The target is general stress protein CsbD, from the Bacteroidota/Chlorobiota group: MVMATEKMNEDWRRIRDQIKDIWDDADFDNKQMKRARGNFTKIVGLIHDKTEEPIEEIRRKMSAIL

The starting antibody Fv, with its heavy chain (HC) and light chain (LC) each numbered sequentially: VH: QVQLVQSGAEVKKPGSSVKVSCKASGGSLSDYIVSWVRQAPGQGLEWMGWIIPIFNSTNYAQKFQGRVIITADESSNTAYMELNSLKSEDTAVYYCAKLDEYYYSRGSDNNGFLKFIWGQGTMVTVSS VL: DIVLTQTPLSLPVSLGDQASISCRSSQSLLDSDGDTDLHWYLQKPGQSPKLLIYKVSNRLSGVPDRFSGSGSGTDFTLKISRVEAEDLGVYFCSQLDDDLTLTFGAGTKLELK

In silico complex, binder last:
């Protein structure tokens, strides 16, 4: 039986992998990304810092995978 | 500088339900995880569950599974916790809390952590 | 599930005393990133809990240096070098796991003799 304690890690792994696929040229720090999980504004900020893509565009792409 | 303001105290009868609100100011609540924690009089703190609005996801503590519903409303920037089939042991102060930004200690490099910002609490009294 | 056991549950002191509060966990709190997410809160009467120490030993900005945290693995300690009246209240250790579930100790009431 899968307990509720694994739900965040499953959701996070999916999102993390999609982020890395979309911005495949960026070198994301896995620890920094994990620490931002569940904080959408921080995740967008990390992607912006690594890619310099406009925040609006990052949010749009993130909305498509969420 | 997000602040969380909760709805006022409530007195309820056994068998009824309560819905406590948690309104955010200074930021969008839908971008963050919101947890609910309660504290019975003279007792410790007890985690009830969280909601992640952007993932459209909830997770409830086993003790409350089936009785608690946690929701968020982006248009009003408000999270809600509904507890059904109330019993006298549900008498408690109910807190909402949201995850806050990274903190760095003095002398640390980019080594952040997650903390919660807490609402003021809502007293719910269940009595006949 | 992680259980946090605090001792003592009540700690009577005189102002100026040193105070020491223990928190022991049922399993190691070392996370997958090498961090230990054991935190200390103070709750004053009628108030919500306030964070004092994060990740075992790091004081939150504005917390006086008379507060110190230490420990590793399963055994953690909060010390107050010289208790002041504003320090009275209930101290909780807490742990935030990988699924962002909060676990709390039962609390230690720091009170005047």
């Amino acid at each position: 039986m899968v307990m509720a304690t694994e739900k965040m890690n499953e959701d996070w792994r999916r999102i993390r992998d999609q982020i890395k696929d979309i911005w495949d040229d960026a070198d994301f720090d896995n620890k920094q990304m994990k620490r931002a999980r569940g904080n959408f504004t921080k995740i967008v900020g990390l992607i912006h810092d690594k890619t310099e893509e406009p925040i609006e565009e990052i949010r749009r792409k993130m909305s498509a995978i969420l | 500088q997000v602040q969380l303001v909760q709805s006022g105290a409530e007195v309820k009868k056994p068998g009824s339900s309560v819905k406590v609100s948690c309104k955010a100011s200074g930021g969008s609540l839908s971008d963050y995880i919101v947890s609910w924690v309660r504290q019975a009089p003279g007792q410790g703190l007890e985690w009830m569950g969280w909601i992640i609005p952007i993932f459209n996801s909830t997770n409830y503590a086993q003790k409350f599974q089936g009785r608690v519903i946690i929701t968020a409303d982006e248009s009003s920037n408000t999270a809600y916790m509904e507890l059904n089939s109330l019993k006298s042991e549900d008498t408690a102060v109910y807190y909402c809390a949201k995850l806050d930004e990274y903190y760095y200690s003095r002398g640390s490099d980019n080594n952040g952590f997650l903390k919660f910002i807490w609402g003021q609490g809502t007293m719910v009294t269940v009595s006949s | 599930d992680i259980v946090l056991t605090q001792t003592p549950l009540s700690l009577p002191v005189s102002l100026g005393d040193q105070a020491s509060i223990s928190c022991r966990s049922s399993q190691s709190l070392l996370d997958s990133d090498g961090d230990t997410d054991l935190h200390w809160y103070l709750q004053k009467p009628g108030q919500s809990p306030k964070l004092l120490i994060y990740k075992v030993s790091n004081r939150l900005s504005g917390v006086p240096d008379r507060f110190s945290g230490s420990g590793s693995g399963t055994d953690f300690t909060l010390k107050i070098s010289r208790v002041e009246a504003e320090d009275l209240g209930v101290y909780f250790c807490s742990q935030l796991d990988d699924d962002l579930t909060l676990t709390f100790g039962a609390g230690t009431k720091l009170e005047l003799k």

None of these binders has been made or tested; their structures and binding effects are all predictions.

## Round 1

HC Y32S shrinks a residue resting on target N39, and HC R106Y replaces one with no stable contact. Is the variant predicted to be at least as good as the starting design?

Yes, it roughly matches it, and the start remains the current lead. The pose shifts, with HC S32 still against target N39 and HC Y106 only grazing the target.

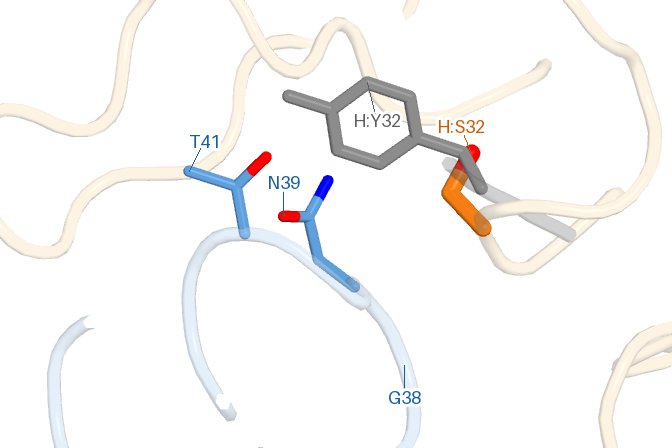
HC Y32S near target G38, N39 and T41, with the old side chain gray, the new one orange and target residues blue. Dashes in these pictures mark polar contacts in a single prediction; the text counts only contacts that most of the models share.

## Round 2

HC E101T removes a salt bridge to target K42, and HC G112Y enlarges a residue that brushes target R35. True or false: predicted binding changes very little?

True, so the current lead stays. HC T101 lies against target K42, while HC Y112 rests on target R35 and hydrogen-bonds to it. A loss and a gain may cancel.

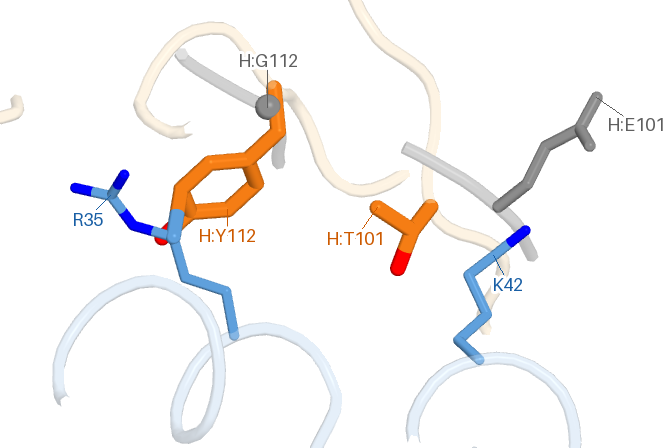
HC E101T and HC G112Y with target R35 and K42.

## Round 3

HC F55N replaces a ring lying against target M8, D11 and I15. With it come HC T58E, where threonine grazes target K7, and LC D99Q, where aspartate meets target T5. What is the expected affinity change?

A large decrease, with no reliable pose. Losing the ring's nonpolar contacts is a plausible cause, though any of the three mutations could contribute.

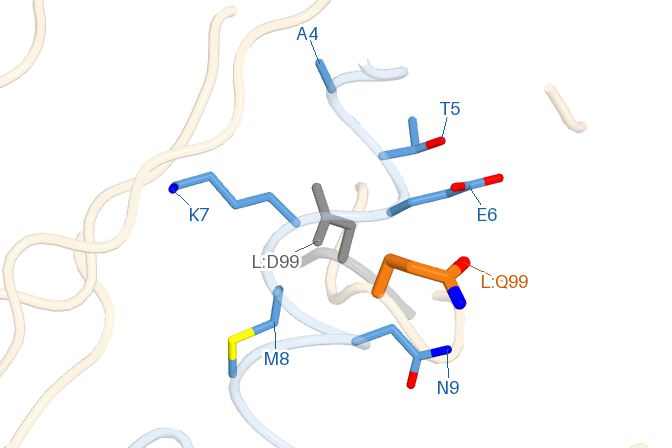
LC D99Q beside target residues A4 through N9.

## Round 4

HC N59L replaces an asparagine that touches target A4 and hydrogen-bonds to its backbone. Is this bad news for binding?

Yes, predicted binding weakens, and the variant cannot be placed with confidence. Leucine is similar in size but its side chain cannot hydrogen-bond, which probably explains the drop.

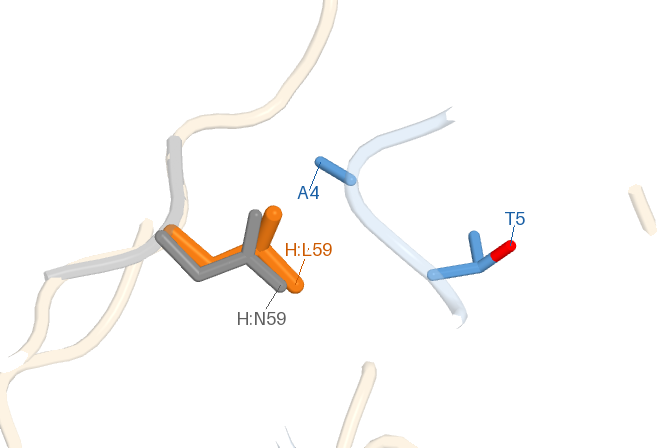
HC N59L laid onto the earlier pose, with target A4 and T5.

## Round 5

HC F55D puts an acid in place of the ring contacting target M8, D11 and I15, while LC S32T alters a residue with no lasting contact. Should this variant bind better or worse than the current lead?

Far worse, by prediction, and its pose is uncertain. As in round 3, a small polar residue replaces the ring, and here its charge may also repel target D11.

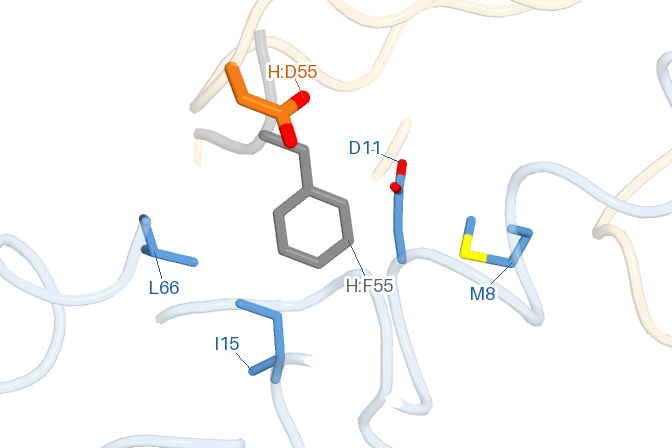
HC F55D laid onto the earlier pose, with target M8, D11, I15 and L66.

## Round 6

HC I52Y enlarges a residue touching target M8, HC E101T removes the salt bridge to target K42, and HC S108D changes a serine with no stable contact. Would the variant outcompete the current lead?

Plausibly yes: predicted binding improves, and all three mutations carry forward. In a shifted pose, HC Y52 sits against target M8, R37 and G38 and hydrogen-bonds to the backbone of target R37, N39 and F40. HC T101 makes only glancing contacts, and HC D108 no steady ones. A ring tipped with a hydroxyl seems well suited to this target loop, although its share of the gain is not isolated.

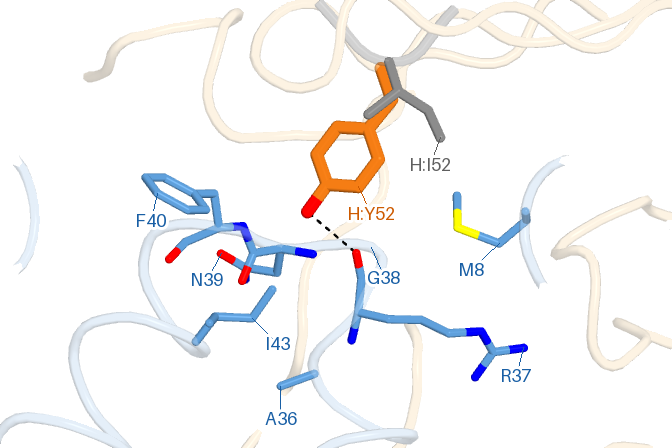
HC I52Y with target M8, R37, G38, N39 and F40.

## Round 7

HC D31V replaces an aspartate that pairs backbones with target F40, hydrogen-bonds to target T41 and forms a salt bridge with target R59. LC D35Q removes a salt bridge to target R35, and HC N56Y changes a residue without a steady partner. Is the variant expected to at least match the current lead?

No, it falls far short, and no dependable pose emerges. Removing two acids that face target arginines is the likeliest explanation.

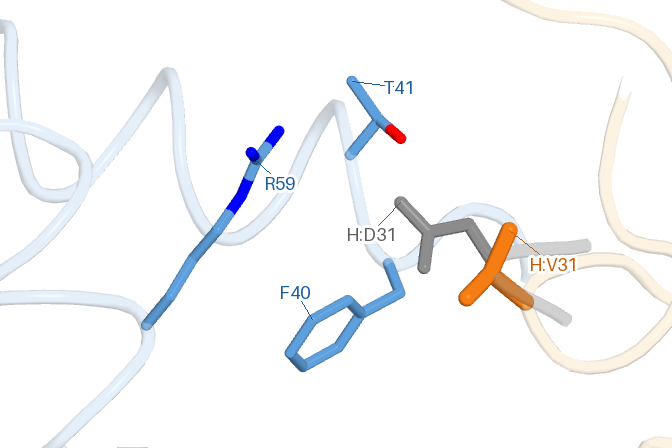
HC D31V with target F40, T41 and R59.

## Round 8

HC N110D and HC G112Y both alter residues that only skim target R35. True or false: predicted binding hardly moves?

False; it improves, and this becomes the current lead. HC Y112 now lies against target R35, while HC D110 still only skims it. A ring and a nearby negative charge could both suit arginine. HC G112Y brings no net gain in round 2, so the pairing or the changed background may matter.

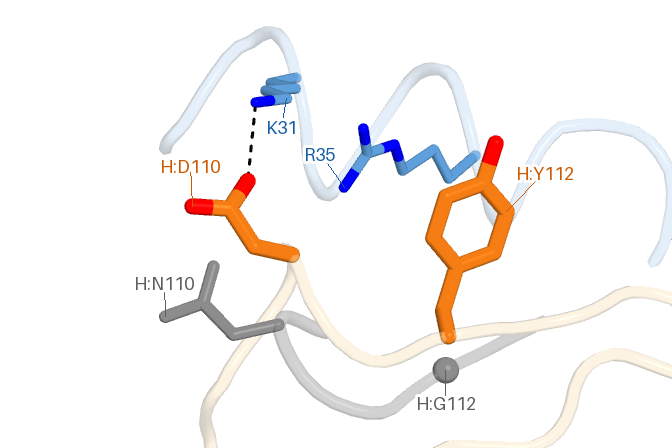
HC N110D and HC G112Y with target K31 and R35.

## Round 9

HC W50D replaces a tryptophan resting on target M8. HC D109L replaces an aspartate that sits near the like-charged target D29 and makes a backbone hydrogen bond to target R35. How is affinity expected to change?

It decreases sharply, leaving no trustworthy pose. Any relief of charge repulsion is probably outweighed by swapping a large ring for an acid beside the nonpolar methionine.

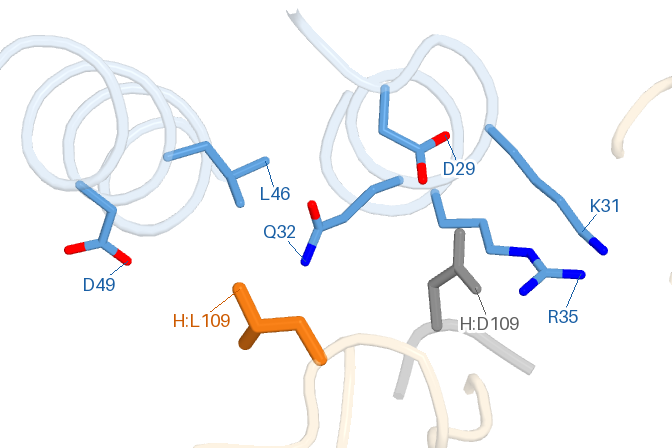
HC D109L laid onto the earlier pose, with target D29, K31, Q32 and R35.

## Round 10

HC Y52Q removes the ring that engages target M8 and R37 through F40. HC D100L replaces a hydrogen-bond partner of target N39, and LC D33W a residue touching target K31. Is this bad news for binding?

Yes, predicted binding is much weaker, and the pose is unresolved. Two of the mutations disturb contacts around target N39, which may explain the loss, but the three effects cannot be separated.

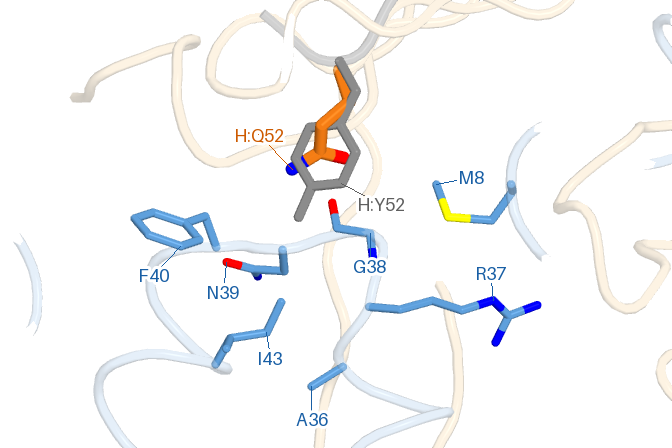
HC Y52Q laid onto the earlier pose, with target M8 and A36 through F40.

## Round 11

HC Y52R changes the same tyrosine, with its hold on target M8 and R37 through F40, and HC L114A trims a leucine that grazes target R35. Would I be ordering a better or a worse binder than the current lead?

A far worse one, according to the prediction. HC R52 forms a salt bridge with target D11 and still bonds to the backbone of target R37, but the tyrosine's other contacts vanish. The pose shifts, and HC W50 leaves target M8. The new salt bridge apparently cannot replace the ring's fit.

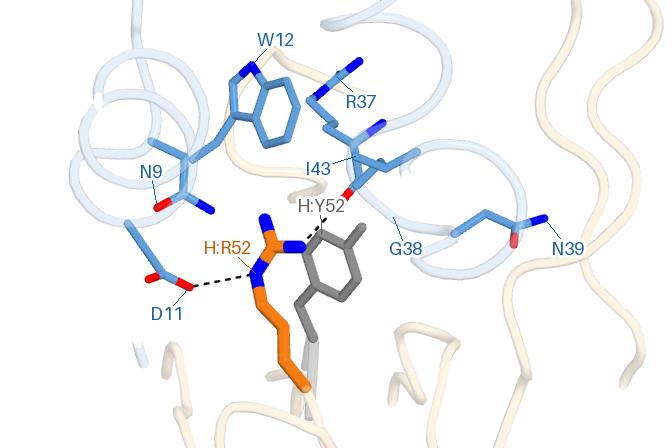
HC Y52R with target D11, R37, G38 and N39.

## Round 12

HC D31R reverses the charge of the residue contacting target F40, T41 and R59. Would this variant beat the current lead to the target?

No, it is predicted to lose by a wide margin, and it has no convincing pose. Arginine would turn the salt bridge with target R59 into a repulsion. Together with round 7, this suggests that the small acid itself matters.

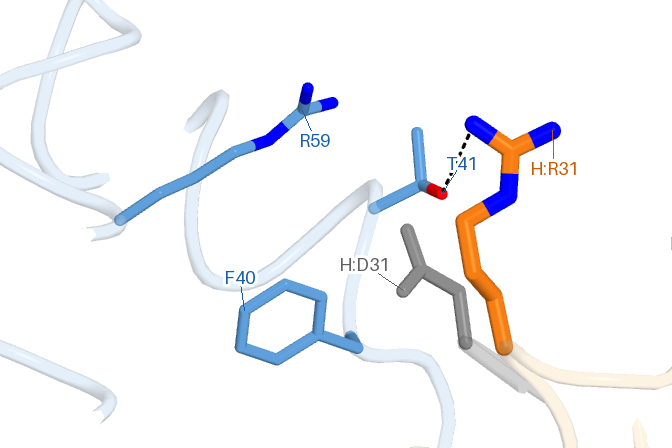
HC D31R with target F40, T41 and R59.

## Round 13

HC F55W enlarges the ring now touching target I15, F40 and L66. HC T101S trims a residue against target K42, and LC D97E lengthens one that brushes target R37. Does the variant reach the bar set by the current lead?

Yes, predicted binding is about equal, though the mutations are not kept. HC W55 contacts target D11, W12, I15 and L66, while the other two new residues touch only lightly. Unlike the small polar replacements, another aromatic seems able to cover this patch.

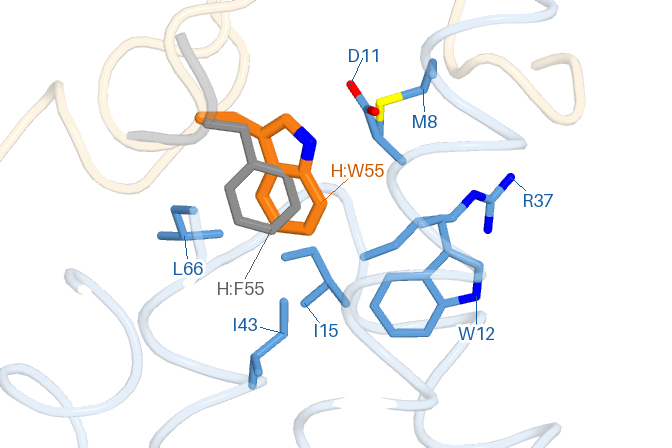
HC F55W with target D11, W12, I15 and L66.

## Round 14

HC S57E replaces a serine hydrogen-bonded to target D11, and LC D33R an aspartate lying against target K31. True or false: predicted binding stays much the same?

False; it deteriorates greatly, and no pose is reliable. Each mutation places a charge beside a like charge on the target, so either or both could be responsible.

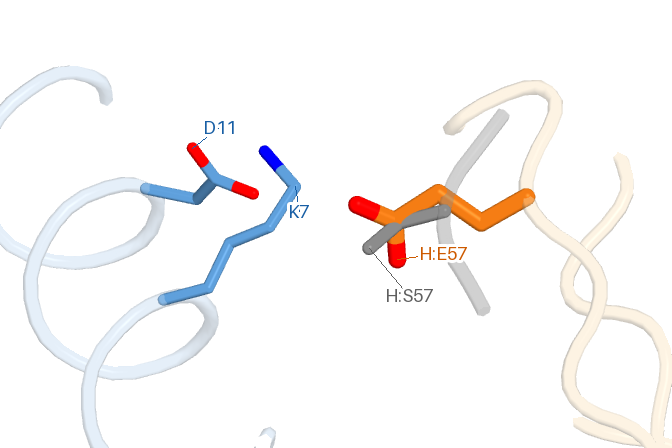
HC S57E with target K7 and D11.

## Round 15

LC L100F puts a ring in place of a leucine touching target M8 and R37. What change in affinity is expected?

An increase, and the variant becomes the current lead. LC F100 keeps both contacts and also reaches target G38. Elsewhere, LC D98 gains a salt bridge to target R37, while LC D35 loses its bridge to target R35. The gain belongs to this lone mutation, probably because the broader side chain fills the space better.

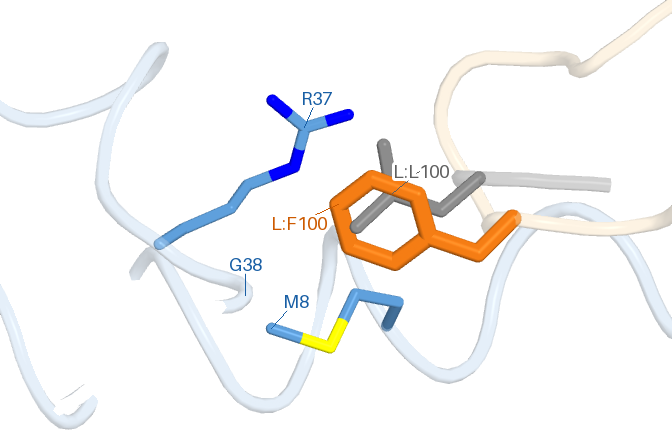
LC L100F with target M8, R37 and G38.

## Round 16

HC Y32S returns on its own, replacing a tyrosine that rests on target N39 and now hydrogen-bonds to target T41. Is that bad news for binding?

Yes, predicted binding falls steeply. HC S32 still meets target N39 but misses T41, and HC I33 and HC T101 no longer sit against target G38 and K42. Round 1 tolerates this mutation, so the tyrosine may matter more in the present pose, or HC R106Y may mask its loss there.

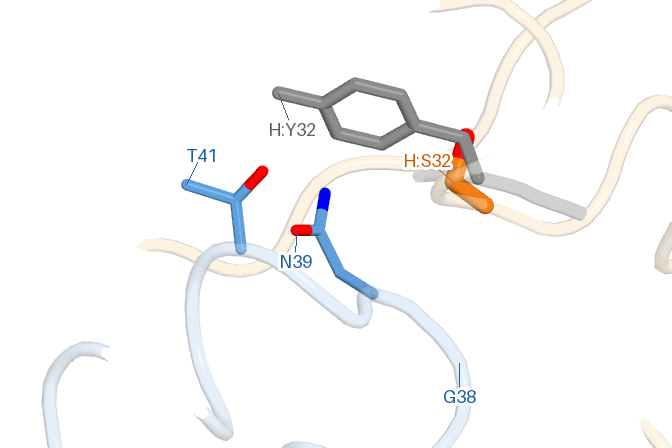
HC Y32S with target G38, N39 and T41.

## Round 17

HC T101D changes a residue against target K42, LC S32D replaces a hydrogen-bond partner of target K34, and LC F100L removes the ring touching target M8, R37 and G38. Should binding be better or worse than with the current lead?

Worse, by prediction, so the current lead stands. Neither new acid pairs with the nearby lysine, and LC L100 does not reach target G38. Undoing round 15 probably accounts for at least part of the drop.

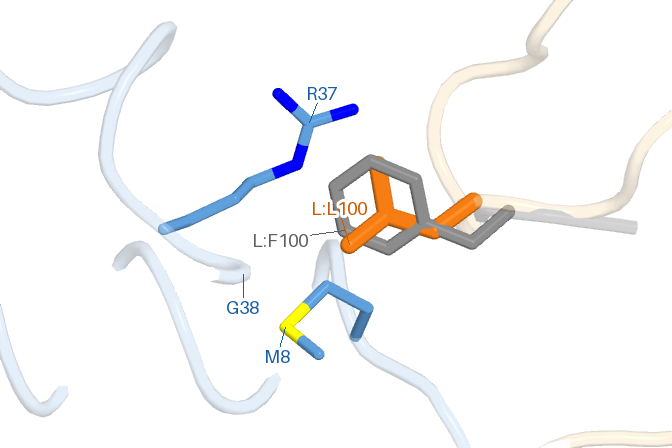
LC F100L with target M8, R37 and G38.

## Which design comes out best?

The round 15 design is predicted to bind far better than the start, and its interface is modelled with confidence. It carries HC I52Y, E101T, S108D, N110D and G112Y, plus LC L100F.

Its sequence: VH: QVQLVQSGAEVKKPGSSVKVSCKASGGSLSDYIVSWVRQAPGQGLEWMGWIYPIFNSTNYAQKFQGRVIITADESSNTAYMELNSLKSEDTAVYYCAKLDTYYYSRGDDDNYFLKFIWGQGTMVTVSS VL: DIVLTQTPLSLPVSLGDQASISCRSSQSLLDSDGDTDLHWYLQKPGQSPKLLIYKVSNRLSGVPDRFSGSGSGTDFTLKISRVEAEDLGVYFCSQLDDDFTLTFGAGTKLELK

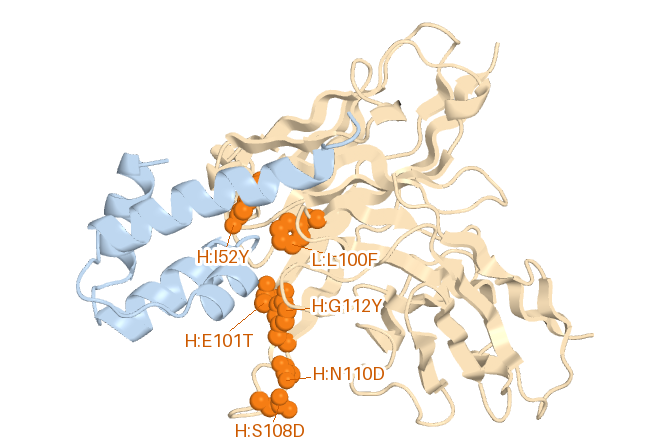
The final complex, with the target pale blue, the binder pale orange and side chains that differ from the start as orange spheres.

## What does this target want from a binder?

The predictions favor aromatic side chains around target M8 and the stretch from R37 to F40: tryptophan at HC 50, phenylalanine at LC 100, and tyrosine at HC 52, where it also bonds to the target backbone. Tyrosine is preferred at HC 32 in the final pose, and either phenylalanine or tryptophan at HC 55 covers target I15 and L66.

Around these rings, they favor well-placed acids facing the target's basic residues: HC D31 with R59, HC D110 with R35, LC D33 with K34, and LC D98 with K34 and R37. HC Y112 adds a ring against target R35, while the small polar HC S57 and HC N59 supply hydrogen bonds to target D11 and A4.

They disfavor replacing the central rings with nonaromatic polar or charged residues, trading hydrogen-bonding side chains for nonpolar ones, and setting like charges against target D11, K31 or R59. An acid near a lysine is no guarantee of a gain, as HC 101 suggests. The evidence is clearest at HC 31, 32 and 59 and LC 100, each mutated alone; the rest is inferred from combined mutations and modelled contacts.